# Shaping an antibody against a bacterial dehydratase

The target is putative pterin-4-alpha-carbinolamine dehydratase 2 from Cupriavidus pinatubonensis: MTPLSPQARATLLAELPGWTDVDNRDAIQKRFTFPDFNAAFAFMTRVAIQAEKADHHPEWFNVYNRVDITLSTHDANGLTQRDIDLAHFIERAAASLRVE

The starting binder is an antibody Fv: VH: QVQLVQSGAEVKKPGASVKVSCKASGYTFTSYGMHWVRQAPGQGLEWIGYIYPEFGGPYYNQKFKNRVTMTRDTSTSTAYMELSRLRSEDTAVYYCARYLVDEDSPDYLKFIWGQGTTLTVSS VL: DIQMTQSPSSLSASVGDRVTITCKASQSVKLLGVNLLNWYQQKPGKAPKLLIYAASFLQSGVPSRFSGSGSGTDFTLTISPVQAEDFATYYCQQLINVPWTFGAGTKLELK

This is the structural model for those sequences.
């Protein structure tokens, strides 16, 4: 599996605002903040179920209402379409649990 | 190989609604955003919005947000754009378009357009 | 919204000429080191056809007489030498932000 070219990577990420590069790694990251731990844990639970169905899992960290997510494809040693797809799911899951 | 095939021409009266379809083939429908763009006669191109078929958006140009609805049916690989409360100024060709990574060369980006759907809004 | 200013609005040329079309964005279209700027060709009654993506990368199947250059806000499409099939309208487009915005177009006409 080959990682996305820089041009494809940038084009696909333009639809995912708020995701940024990880220094010295072909990966993307975003911090999500929720009203409380219940919302954050519900978010993580929804993402975990989808990640297992897709056989593609995030690297993540949670404290209270904050979830930090990093996406990359280990087998490709870089970012692939699988990361982009999961990021879109993550955004939808987050939107359903956030207070505007 | 990758194709976007749109529904046929429509003639509508002011105040009506239209629903345009865009059927995708050749690639995984759920993995790429589907954009809608229109072009009034003799004019340039105007972006309407997009939907990421499985999980994302829709996201609309504010100009249209109260009149446009974008949906999809993943079982038929078809995206839809519905525009309501039509005016004569909505007369245009409506295109669906998407970008995707070329499966034969994952460092290649393709941007694929449907053939266009002509909408005429007249009394 | 990012405004795309394209010039000239029309241009006359003969087969064999070198032509240059410019496009200016009201804000940088560079994301992660990549200029998210496309060039399209459109013939009457047809959908736009992608020529150049990421400002300077030729789409597969597009002749090498088409080239793109520029960075940030200022971009150029060059056709050299112009062929009979190149008489059409050309559009630039930014993809860095929604709403996508397009230049007003440059019509290339046979002199």
């Amino acid at each position: 599996m080959t990682p996305l070219s820089p041009q494809a990577r940038a084009t696909l990420l333009a639809e995912l605002p708020g995701w940024t590069d990880v220094d010295n790694r072909d990966a993307i990251q975003k911090r999500f903040t929720f009203p409380d731990f219940n919302a954050a844990f519900a978010f993580m639970t929804r993402v975990a179920i989808q990640a297992e169905k897709a056989d593609h899992h995030p690297e993540w960290f949670n404290v209270y209402n904050r979830v930090d997510i990093t996406l990359s494809t280990h087998d490709a040693n870089g970012l692939t379409q699988r990361d982009i797809d999961l990021a879109h799911f993550i955004e939808r899951a987050a939107a359903s649990l956030r207070v505007e | 190989q990758v194709q976007l095939v749109q529904s046929g021409a429509e003639v509508k009266k002011p105040g009506a609604s239209v629903k345009v379809s865009c059927k995708a083939s050749g690639y995984t429908f759920t993995s790429y955003g589907m954009h809608w763009v229109r072009q009034a006669p003799g004019q340039g191109l105007e972006w309407i919005g997009y939907i990421y078929p499985e999980f994302g958006g829709p996201y609309y140009n504010q100009k249209f947000k109260n009149r446009v609805t974008m949906t999809r049916d993943t079982s038929t690989s078809t995206a839809y754009m519905e525009l309501s409360r039509l005016r004569s100024e909505d007369t245009a060709v409506y295109y669906c378009a998407r970008y995707l990574v070329d499966e034969d060369s994952p460092d290649y980006l393709k941007f694929i357009w449907g053939q266009g759907t002509t909408l005429t809004v007249s009394s | 919204d990012i405004q795309m200013t394209q010039s000239p609005s029309s241009l006359s040329a003969s087969v064999g000429d070198r032509v240059t079309i410019t496009c200016k964005a009201s804000q940088s279209v560079k994301l992660l080191g990549v200029n998210l700027l496309n060039w399209y060709q459109q013939k009457p009654g047809k959908a736009p056809k992608l020529l150049i993506y990421a400002a300077s990368f030729l789409q597969s199947g597009v002749p090498s007489r088409f080239s793109g250059s520029g960075s940030g806000t200022d971009f150029t499409l060059t056709i050299s030498p112009v062929q009979a099939e190149d008489f059409a309208t050309y559009y630039c487009q930014q993809l860095i932000n929604v709403p996508w915005t397009f230049g007003a177009g440059t019509k290339l006409e046979l002199k």

The site spans two target helices, Pro6 to Glu15 and Gln81 to Arg92, and nearby loops. Both antibody chains hold the first helix, while heavy CDR-H1 and CDR-H2 reach the second. Binder residues are labelled heavy or light, and all others belong to the target. Numbering is sequential along each chain.

Every structure and outcome here is a computational prediction, and none comes from an assay. Each round mutates the template, meaning the best design so far, and its mutations carry forward only if the variant replaces that template.

## Around Gln81 and Asp85

Q: What impact do heavy Y52T/F55L/V101H and light A54H have on binding strength?

A: Predicted strength falls sharply. Heavy Tyr52 hydrogen-bonds to Gln81 and Asp85 and rests against His88, whereas the short threonine only grazes His88. The other new side chains all find contacts, so losing the tyrosine is a plausible cause, though it is not isolated.

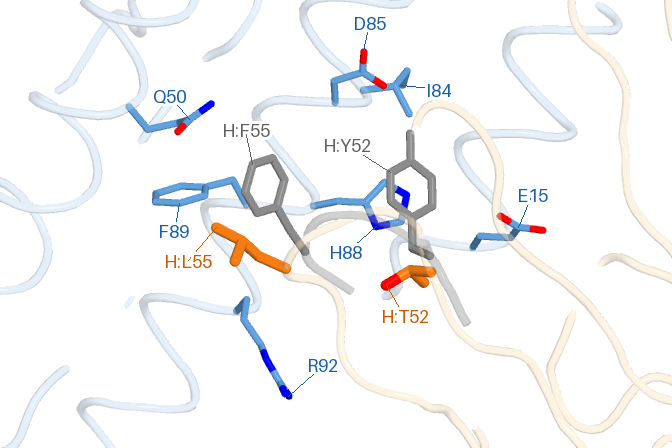
Heavy Y52T/F55L near Asp85, His88, Phe89 and Arg92, with old side chains gray, new ones orange and target residues blue. Each close-up shows one of several predicted models, with close polar atoms joined by dashes; the description keeps to bonds found in a majority of the models.

Q: Would heavy Y52W help or hurt the interaction?

A: Neither, really, in the prediction. Tryptophan gives up the bonds to Gln81 and Asp85, but stays against His88 and hydrogen-bonds to it. Another large aromatic ring apparently serves here.

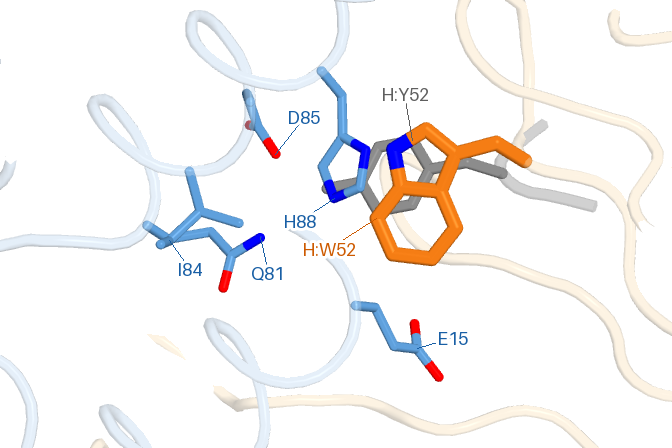
Heavy Y52W beside Gln81, Asp85 and His88.

Q: Would a variant with heavy S31D/L109V and light F57I/I96A bind more weakly than the template, or more strongly?

A: More weakly, as modelled. Heavy Asp31 replaces a hydrogen bond to Asp85 with a nearby like charge. Heavy Val109 trades Ala8 for Gln7, while light Val34 and light Ala54 lose Gln7. Either region could contribute.

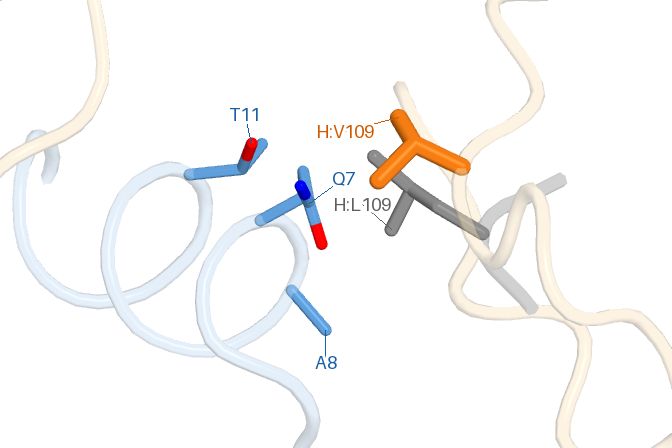
Heavy L109V with Gln7, Ala8 and Thr11.

Q: Does heavy S31D alone favour or disfavour binding?

A: It is predicted to do neither. The bond to Asp85 goes, but the backbone bond to Gln81 survives. This mutation alone therefore does not explain the previous loss.

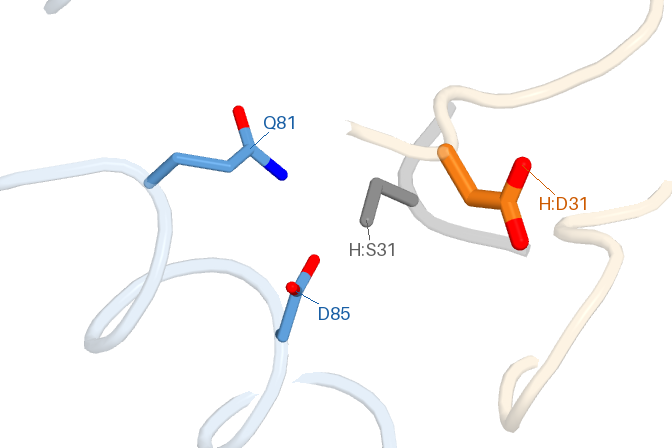
Heavy S31D beside Gln81 and Asp85.

## The first helix and its neighbouring loops

Q: Does light L32F improve binding, or is it a liability?

A: It improves predicted binding and enters the template. Leucine contacts only Asp21, while phenylalanine also reaches Ala10, Leu13 and Thr20. The broader ring probably buries more surface where the helix meets the following loop.

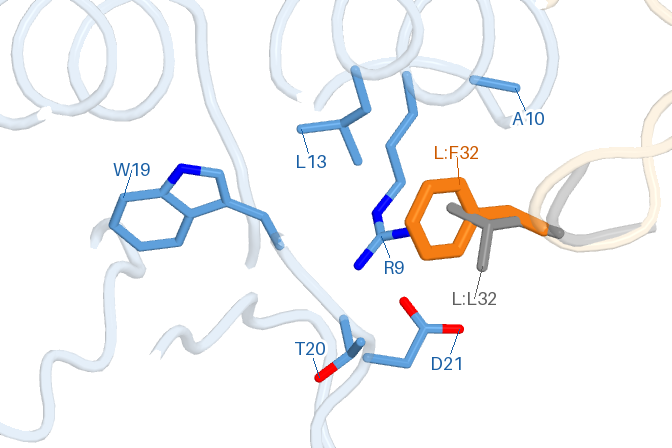
Light L32F among Ala10, Leu13, Thr20 and Asp21.

Q: How do heavy G57L and light F57I/L95T/V98F affect binding strength?

A: Computed strength is about unchanged. Light Phe98 reaches Glu15, which valine does not, and light Ile57 keeps Gln7. Heavy Tyr99, however, lets go of Leu12 and Glu15, so gains and losses may cancel.

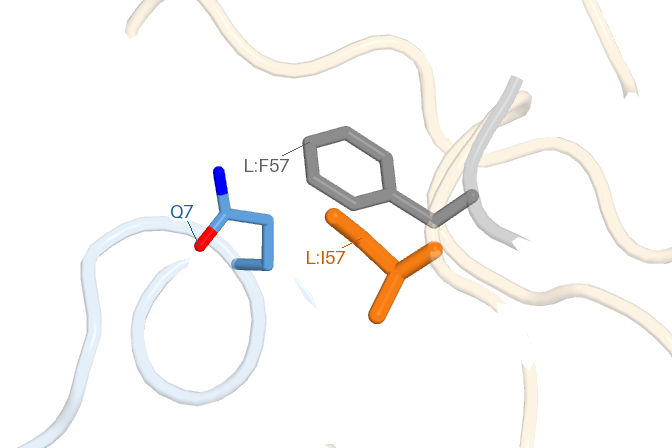
Light F57I beside Gln7.

Q: Would heavy L109V with light L31F/L95T/W100F help or hurt?

A: Hurt, and badly, the prediction says. Heavy Val109 loses Thr11, although light Phe31 adds Ala10 and Leu13 and light Phe100 gains Glu15. Heavy Tyr99 loses contacts too, but it also does so in the neutral round above. The contacts do not explain so large a drop.

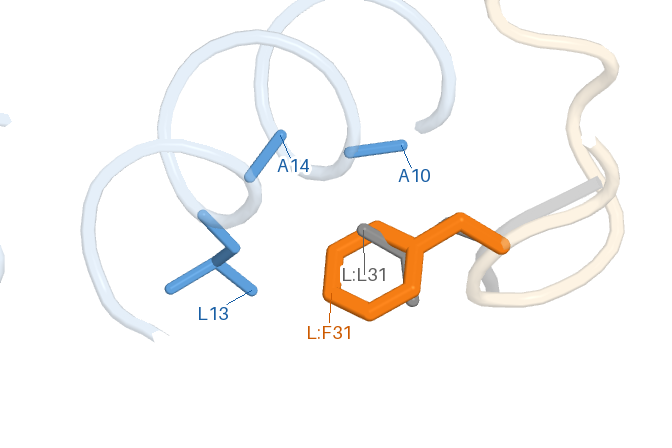
Light L31F with Ala10, Leu13 and Ala14.

Q: Would heavy S31D/S105R with light K30S/F32L make binding weaker or stronger?

A: Much weaker, by prediction. Light Leu32 retreats to Asp21 alone, undoing the earlier gain, and heavy Asp31 loses the backbone bond to Gln81. Both may matter. The other two positions have no stable contact before or after.

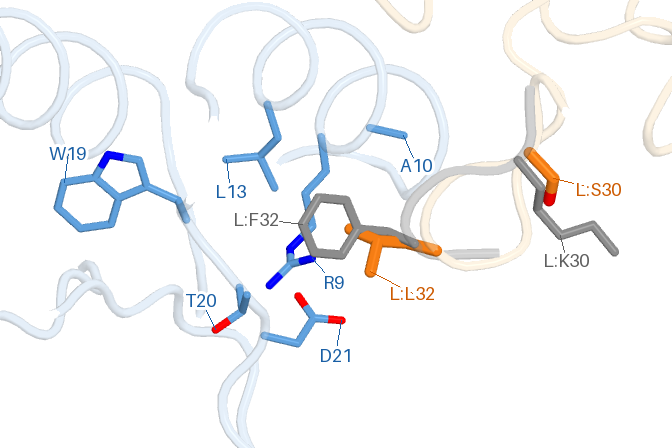
Light K30S/F32L, shown with Ala10, Leu13, Thr20 and Asp21.

Q: Do heavy F55Y/D107G and light F32L/F57K favour or disfavour binding?

A: They disfavour modelled binding. Heavy Tyr55 adds Asp85, heavy Gly107 bonds to Ser5 through its backbone, and light Lys57 keeps Gln7. These gains seem not to repay the contacts lost with the light Phe32 ring.

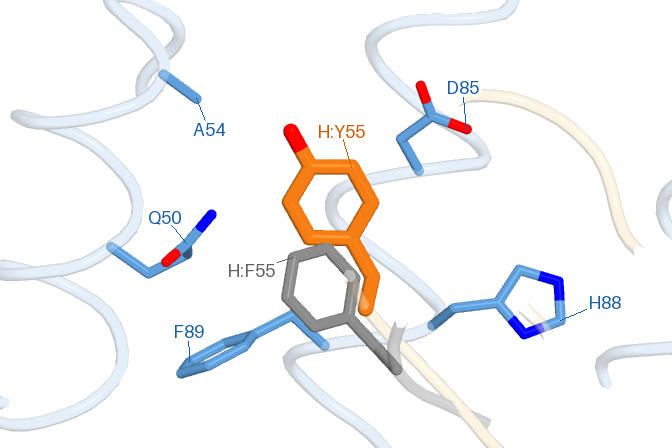
Heavy F55Y among Gln50, Asp85, His88 and Phe89.

## Around Thr11 and Glu15

Q: Are heavy Y52N/Y99M/D107S and light L95W an improvement or a liability?

A: A severe liability for predicted binding. Heavy Asn52 lacks tyrosine's bonds to Gln81 and Asp85, and heavy Met99 lacks those to Glu15 and the Thr11 backbone. Bulky light Trp95 meets Thr11, and the binder shifts position, so blame is hard to assign.

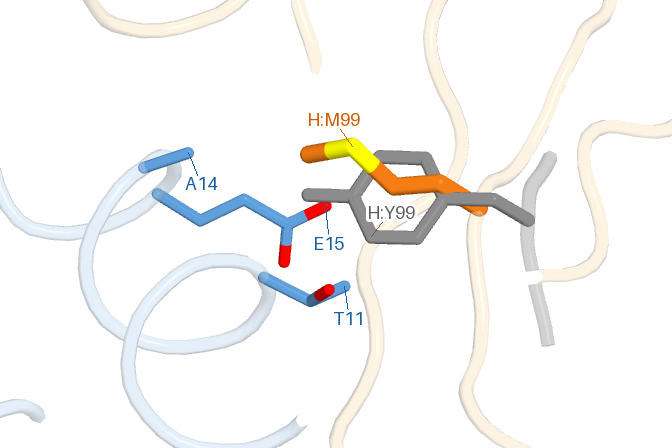
Heavy Y99M near Thr11, Ala14 and Glu15, with the old binder overlaid on the new pose.

Q: What do heavy H35D and light L31Y/F32M/V34T do to binding strength?

A: Expected strength drops steeply. The variant cannot be placed reliably on the target, so its contacts are unknown. In the template, heavy His35 hydrogen-bonds to Glu15, which an aspartate might repel. The light mutations also alter three side chains that lie along the first helix.

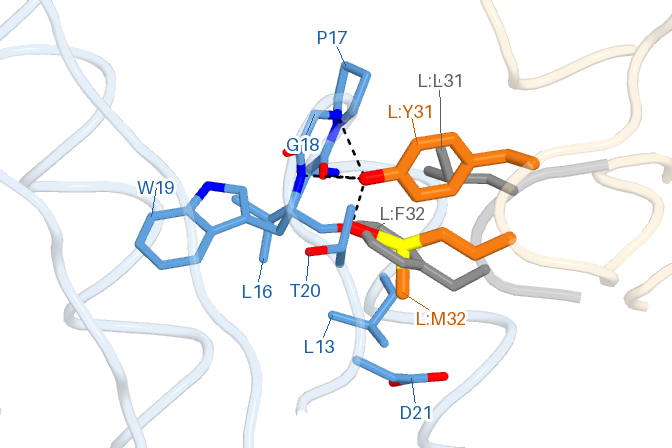
Light L31Y/F32M with Leu13, Trp19 and Asp21, the old binder overlaid on the new pose.

Q: Would heavy L109V with light L31F/I96P/V98F help or hurt?

A: Help slightly, as computed, and all four join the template. Light Phe31 adds Leu13 to its Ala14 contact, and light Phe98 newly covers Ala14, Glu15 and Pro17. Heavy Val109 keeps Ala8 and Thr11, while light Pro96 has no lasting contact. Added aromatic packing is the likely benefit. Heavy L109V and light L31F also appear in an earlier, much poorer variant, so their partners evidently matter.

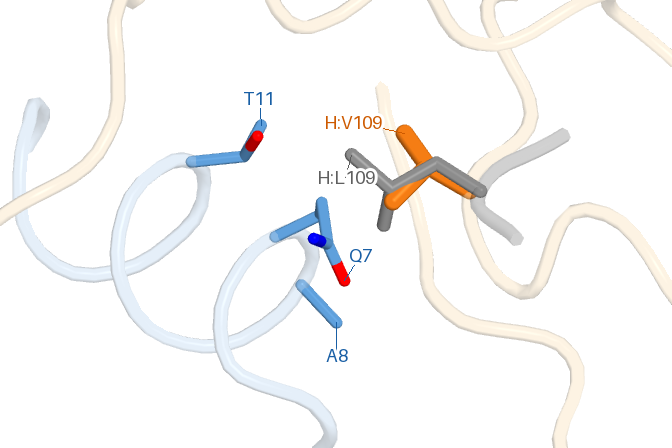
Heavy L109V beside Gln7, Ala8 and Thr11.

## The target's N-terminus and the second helix

Q: Would the heavy E54K/D104S/P106D/D107N variant bind more weakly or more strongly?

A: Slightly more strongly, in the model, and it becomes the template. None of the old residues holds the target steadily. Now heavy Lys54 forms a salt bridge with Asp85, and heavy Asn107 hydrogen-bonds to Ser5 and the Pro3 backbone. These probably count for more than heavy Asp106, which only brushes Ser5, or heavy Ser104, which finds no partner.

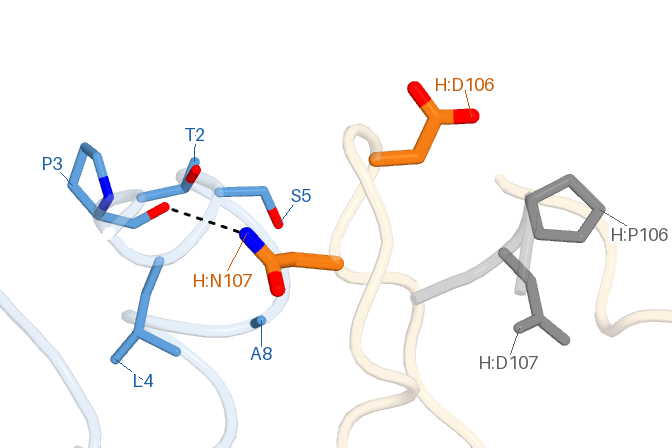
Heavy P106D/D107N near Pro3 and Ser5, with the old binder overlaid on the new pose.

Q: Do heavy F55Y/G57L/S105R and light W100F favour binding or disfavour it?

A: Neither, by prediction. Heavy Tyr55 gains a hydrogen bond to Asp85, and heavy Leu57 lies against Glu91 and Arg92. Perhaps offsetting this, light Phe100 loses Glu15 and heavy Asn107 loses its bond to Pro3.

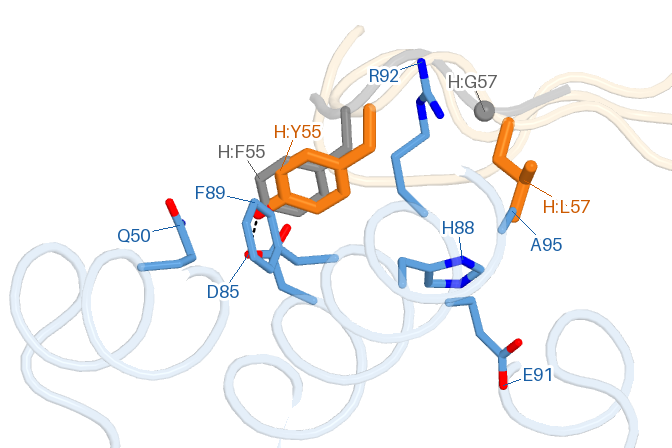
Heavy F55Y/G57L near Asp85, His88, Glu91 and Arg92.

Q: Does heavy G57L alone improve binding, or is it a liability?

A: It is probably a liability for predicted binding. Leucine meets Glu91 and Arg92 where glycine hardly touches, but heavy Phe55 loses Gln50 and heavy Asn107 loses its bonds to Pro3 and Ser5. Bulk here may disturb how the rest of the binder sits.

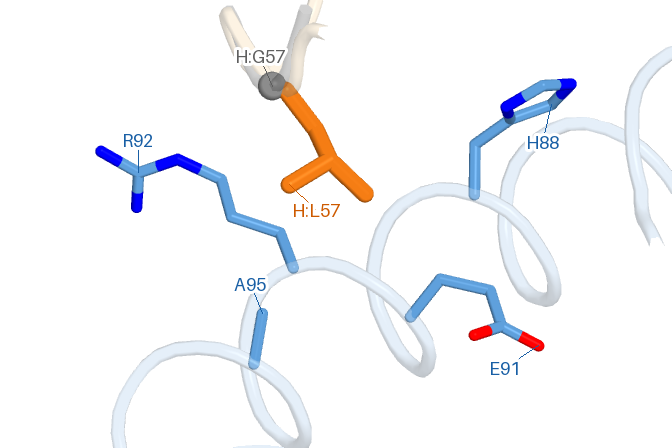
Heavy G57L beside Glu91 and Arg92.

Q: What is the impact of heavy H35N/F55V/D106Q and light W100L?

A: Modelled binding strength decreases. Heavy Val55 keeps His88 and Phe89 but loses Gln50, Asp85 and Arg92, and light Leu100 loses Ala14 and Glu15. Heavy Asn35 still bonds to Glu15, so the loss of the two large rings is the likelier cause.

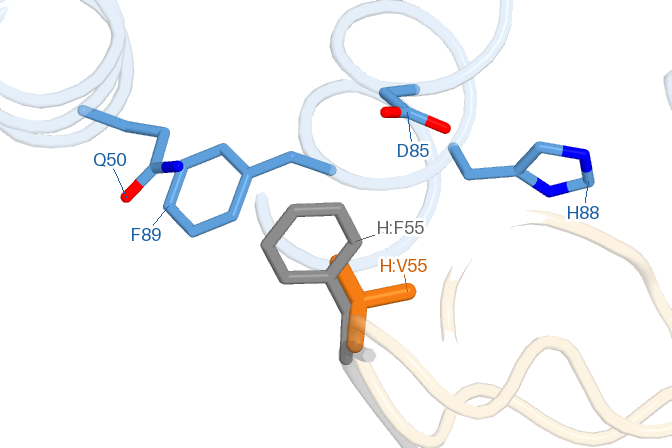
Heavy F55V with Gln50, Asp85, His88 and Phe89.

Q: Would heavy Y50K/K54Y/V101I/V109Q help or hurt?

A: Hurt, according to the prediction. Heavy Lys50 gains a salt bridge to Glu15 but gives up tyrosine's packing against Glu15 and His88, and heavy Tyr54 forfeits the bridge to Asp85. Heavy Gln109 adds hydrogen bonds but leaves Ala8. The new polar contacts may not repay the cost of shedding water.

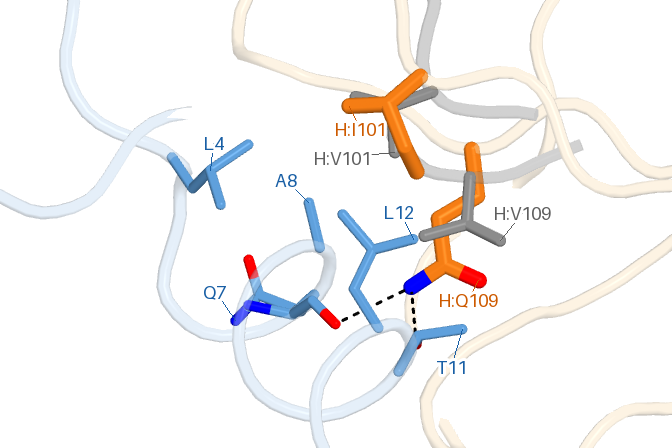
Heavy V101I/V109Q near Gln7, Ala8, Thr11 and Leu12.

Q: Would heavy Y52H/K54R/F55R with light F31N bind more weakly than the template, or more strongly?

A: Far more weakly, as computed. Heavy His52 loses the bonds to Gln81 and Asp85, and heavy Arg54 loses the salt bridge despite keeping its charge. Heavy Arg55 leaves the patch around Phe89 to pair with Glu91, while light Asn31 gives up Leu13 and Ala14. The damage is probably shared.

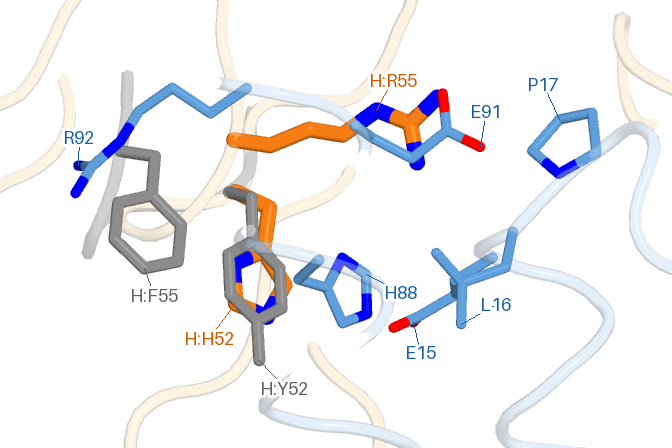
Heavy Y52H/F55R near His88, Glu91 and Arg92, with the old binder overlaid on the new pose.

Q: Do heavy S31D/F55Y and light F57I/W100F favour or disfavour binding?

A: They are expected to do neither, so the template stays. Heavy Tyr55 adds hydrogen bonds to Gln50 and Asp85. In apparent balance, heavy Asp31 brings a like charge near Asp85, light Ile57 hardly reaches Gln7, and light Phe100 loses Glu15.

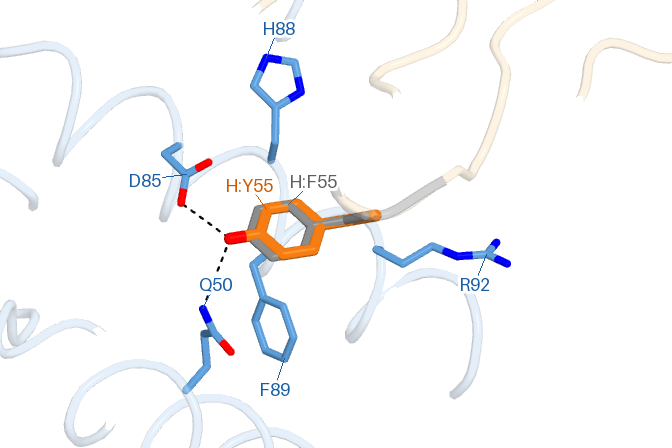
Heavy F55Y among Gln50, Asp85, His88, Phe89 and Arg92.

## What the target wants

The best design carries heavy E54K/D104S/P106D/D107N/L109V and light L31F/L32F/I96P/V98F. Its interface is modelled with confidence, and it is predicted to bind far better than the start.

Its sequence is: VH: QVQLVQSGAEVKKPGASVKVSCKASGYTFTSYGMHWVRQAPGQGLEWIGYIYPKFGGPYYNQKFKNRVTMTRDTSTSTAYMELSRLRSEDTAVYYCARYLVDESSDNYVKFIWGQGTTLTVSS VL: DIQMTQSPSSLSASVGDRVTITCKASQSVKFFGVNLLNWYQQKPGKAPKLLIYAASFLQSGVPSRFSGSGSGTDFTLTISPVQAEDFATYYCQQLPNFPWTFGAGTKLELK

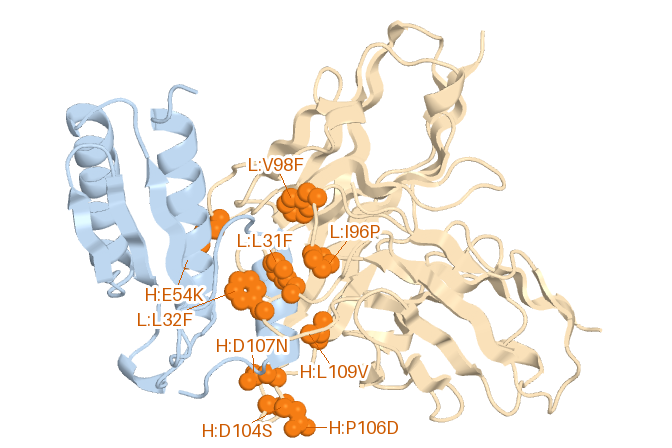
The whole final complex, with the target pale blue, the binder pale orange and side chains that differ from the start as orange spheres.

The predictions favour aromatic cover from Leu13 to Asp21. Light Phe32 is the only gain shown by a single mutation, while light Phe31 and light Phe98 belong to a slightly beneficial group. Around Glu15, the favoured design keeps heavy His35 and heavy Tyr50 as hydrogen-bond partners, with a ring at light 100. Hydrophobic heavy Val101 and heavy Val109 cover Ala8, heavy Tyr99 rests on Thr11, and polar heavy Asn107 holds the N-terminal loop.

On the second helix, the predictions favour tyrosine or tryptophan at heavy 52, phenylalanine or tyrosine at heavy 55, and lysine at heavy 54 opposite Asp85. Mostly on the evidence of combined mutations, they argue against replacing these rings with small or charged side chains, placing an acid beside Glu15 and, less certainly, adding bulk at heavy Gly57. An extra contact seems worthwhile only when the rest of the interface stays largely in place.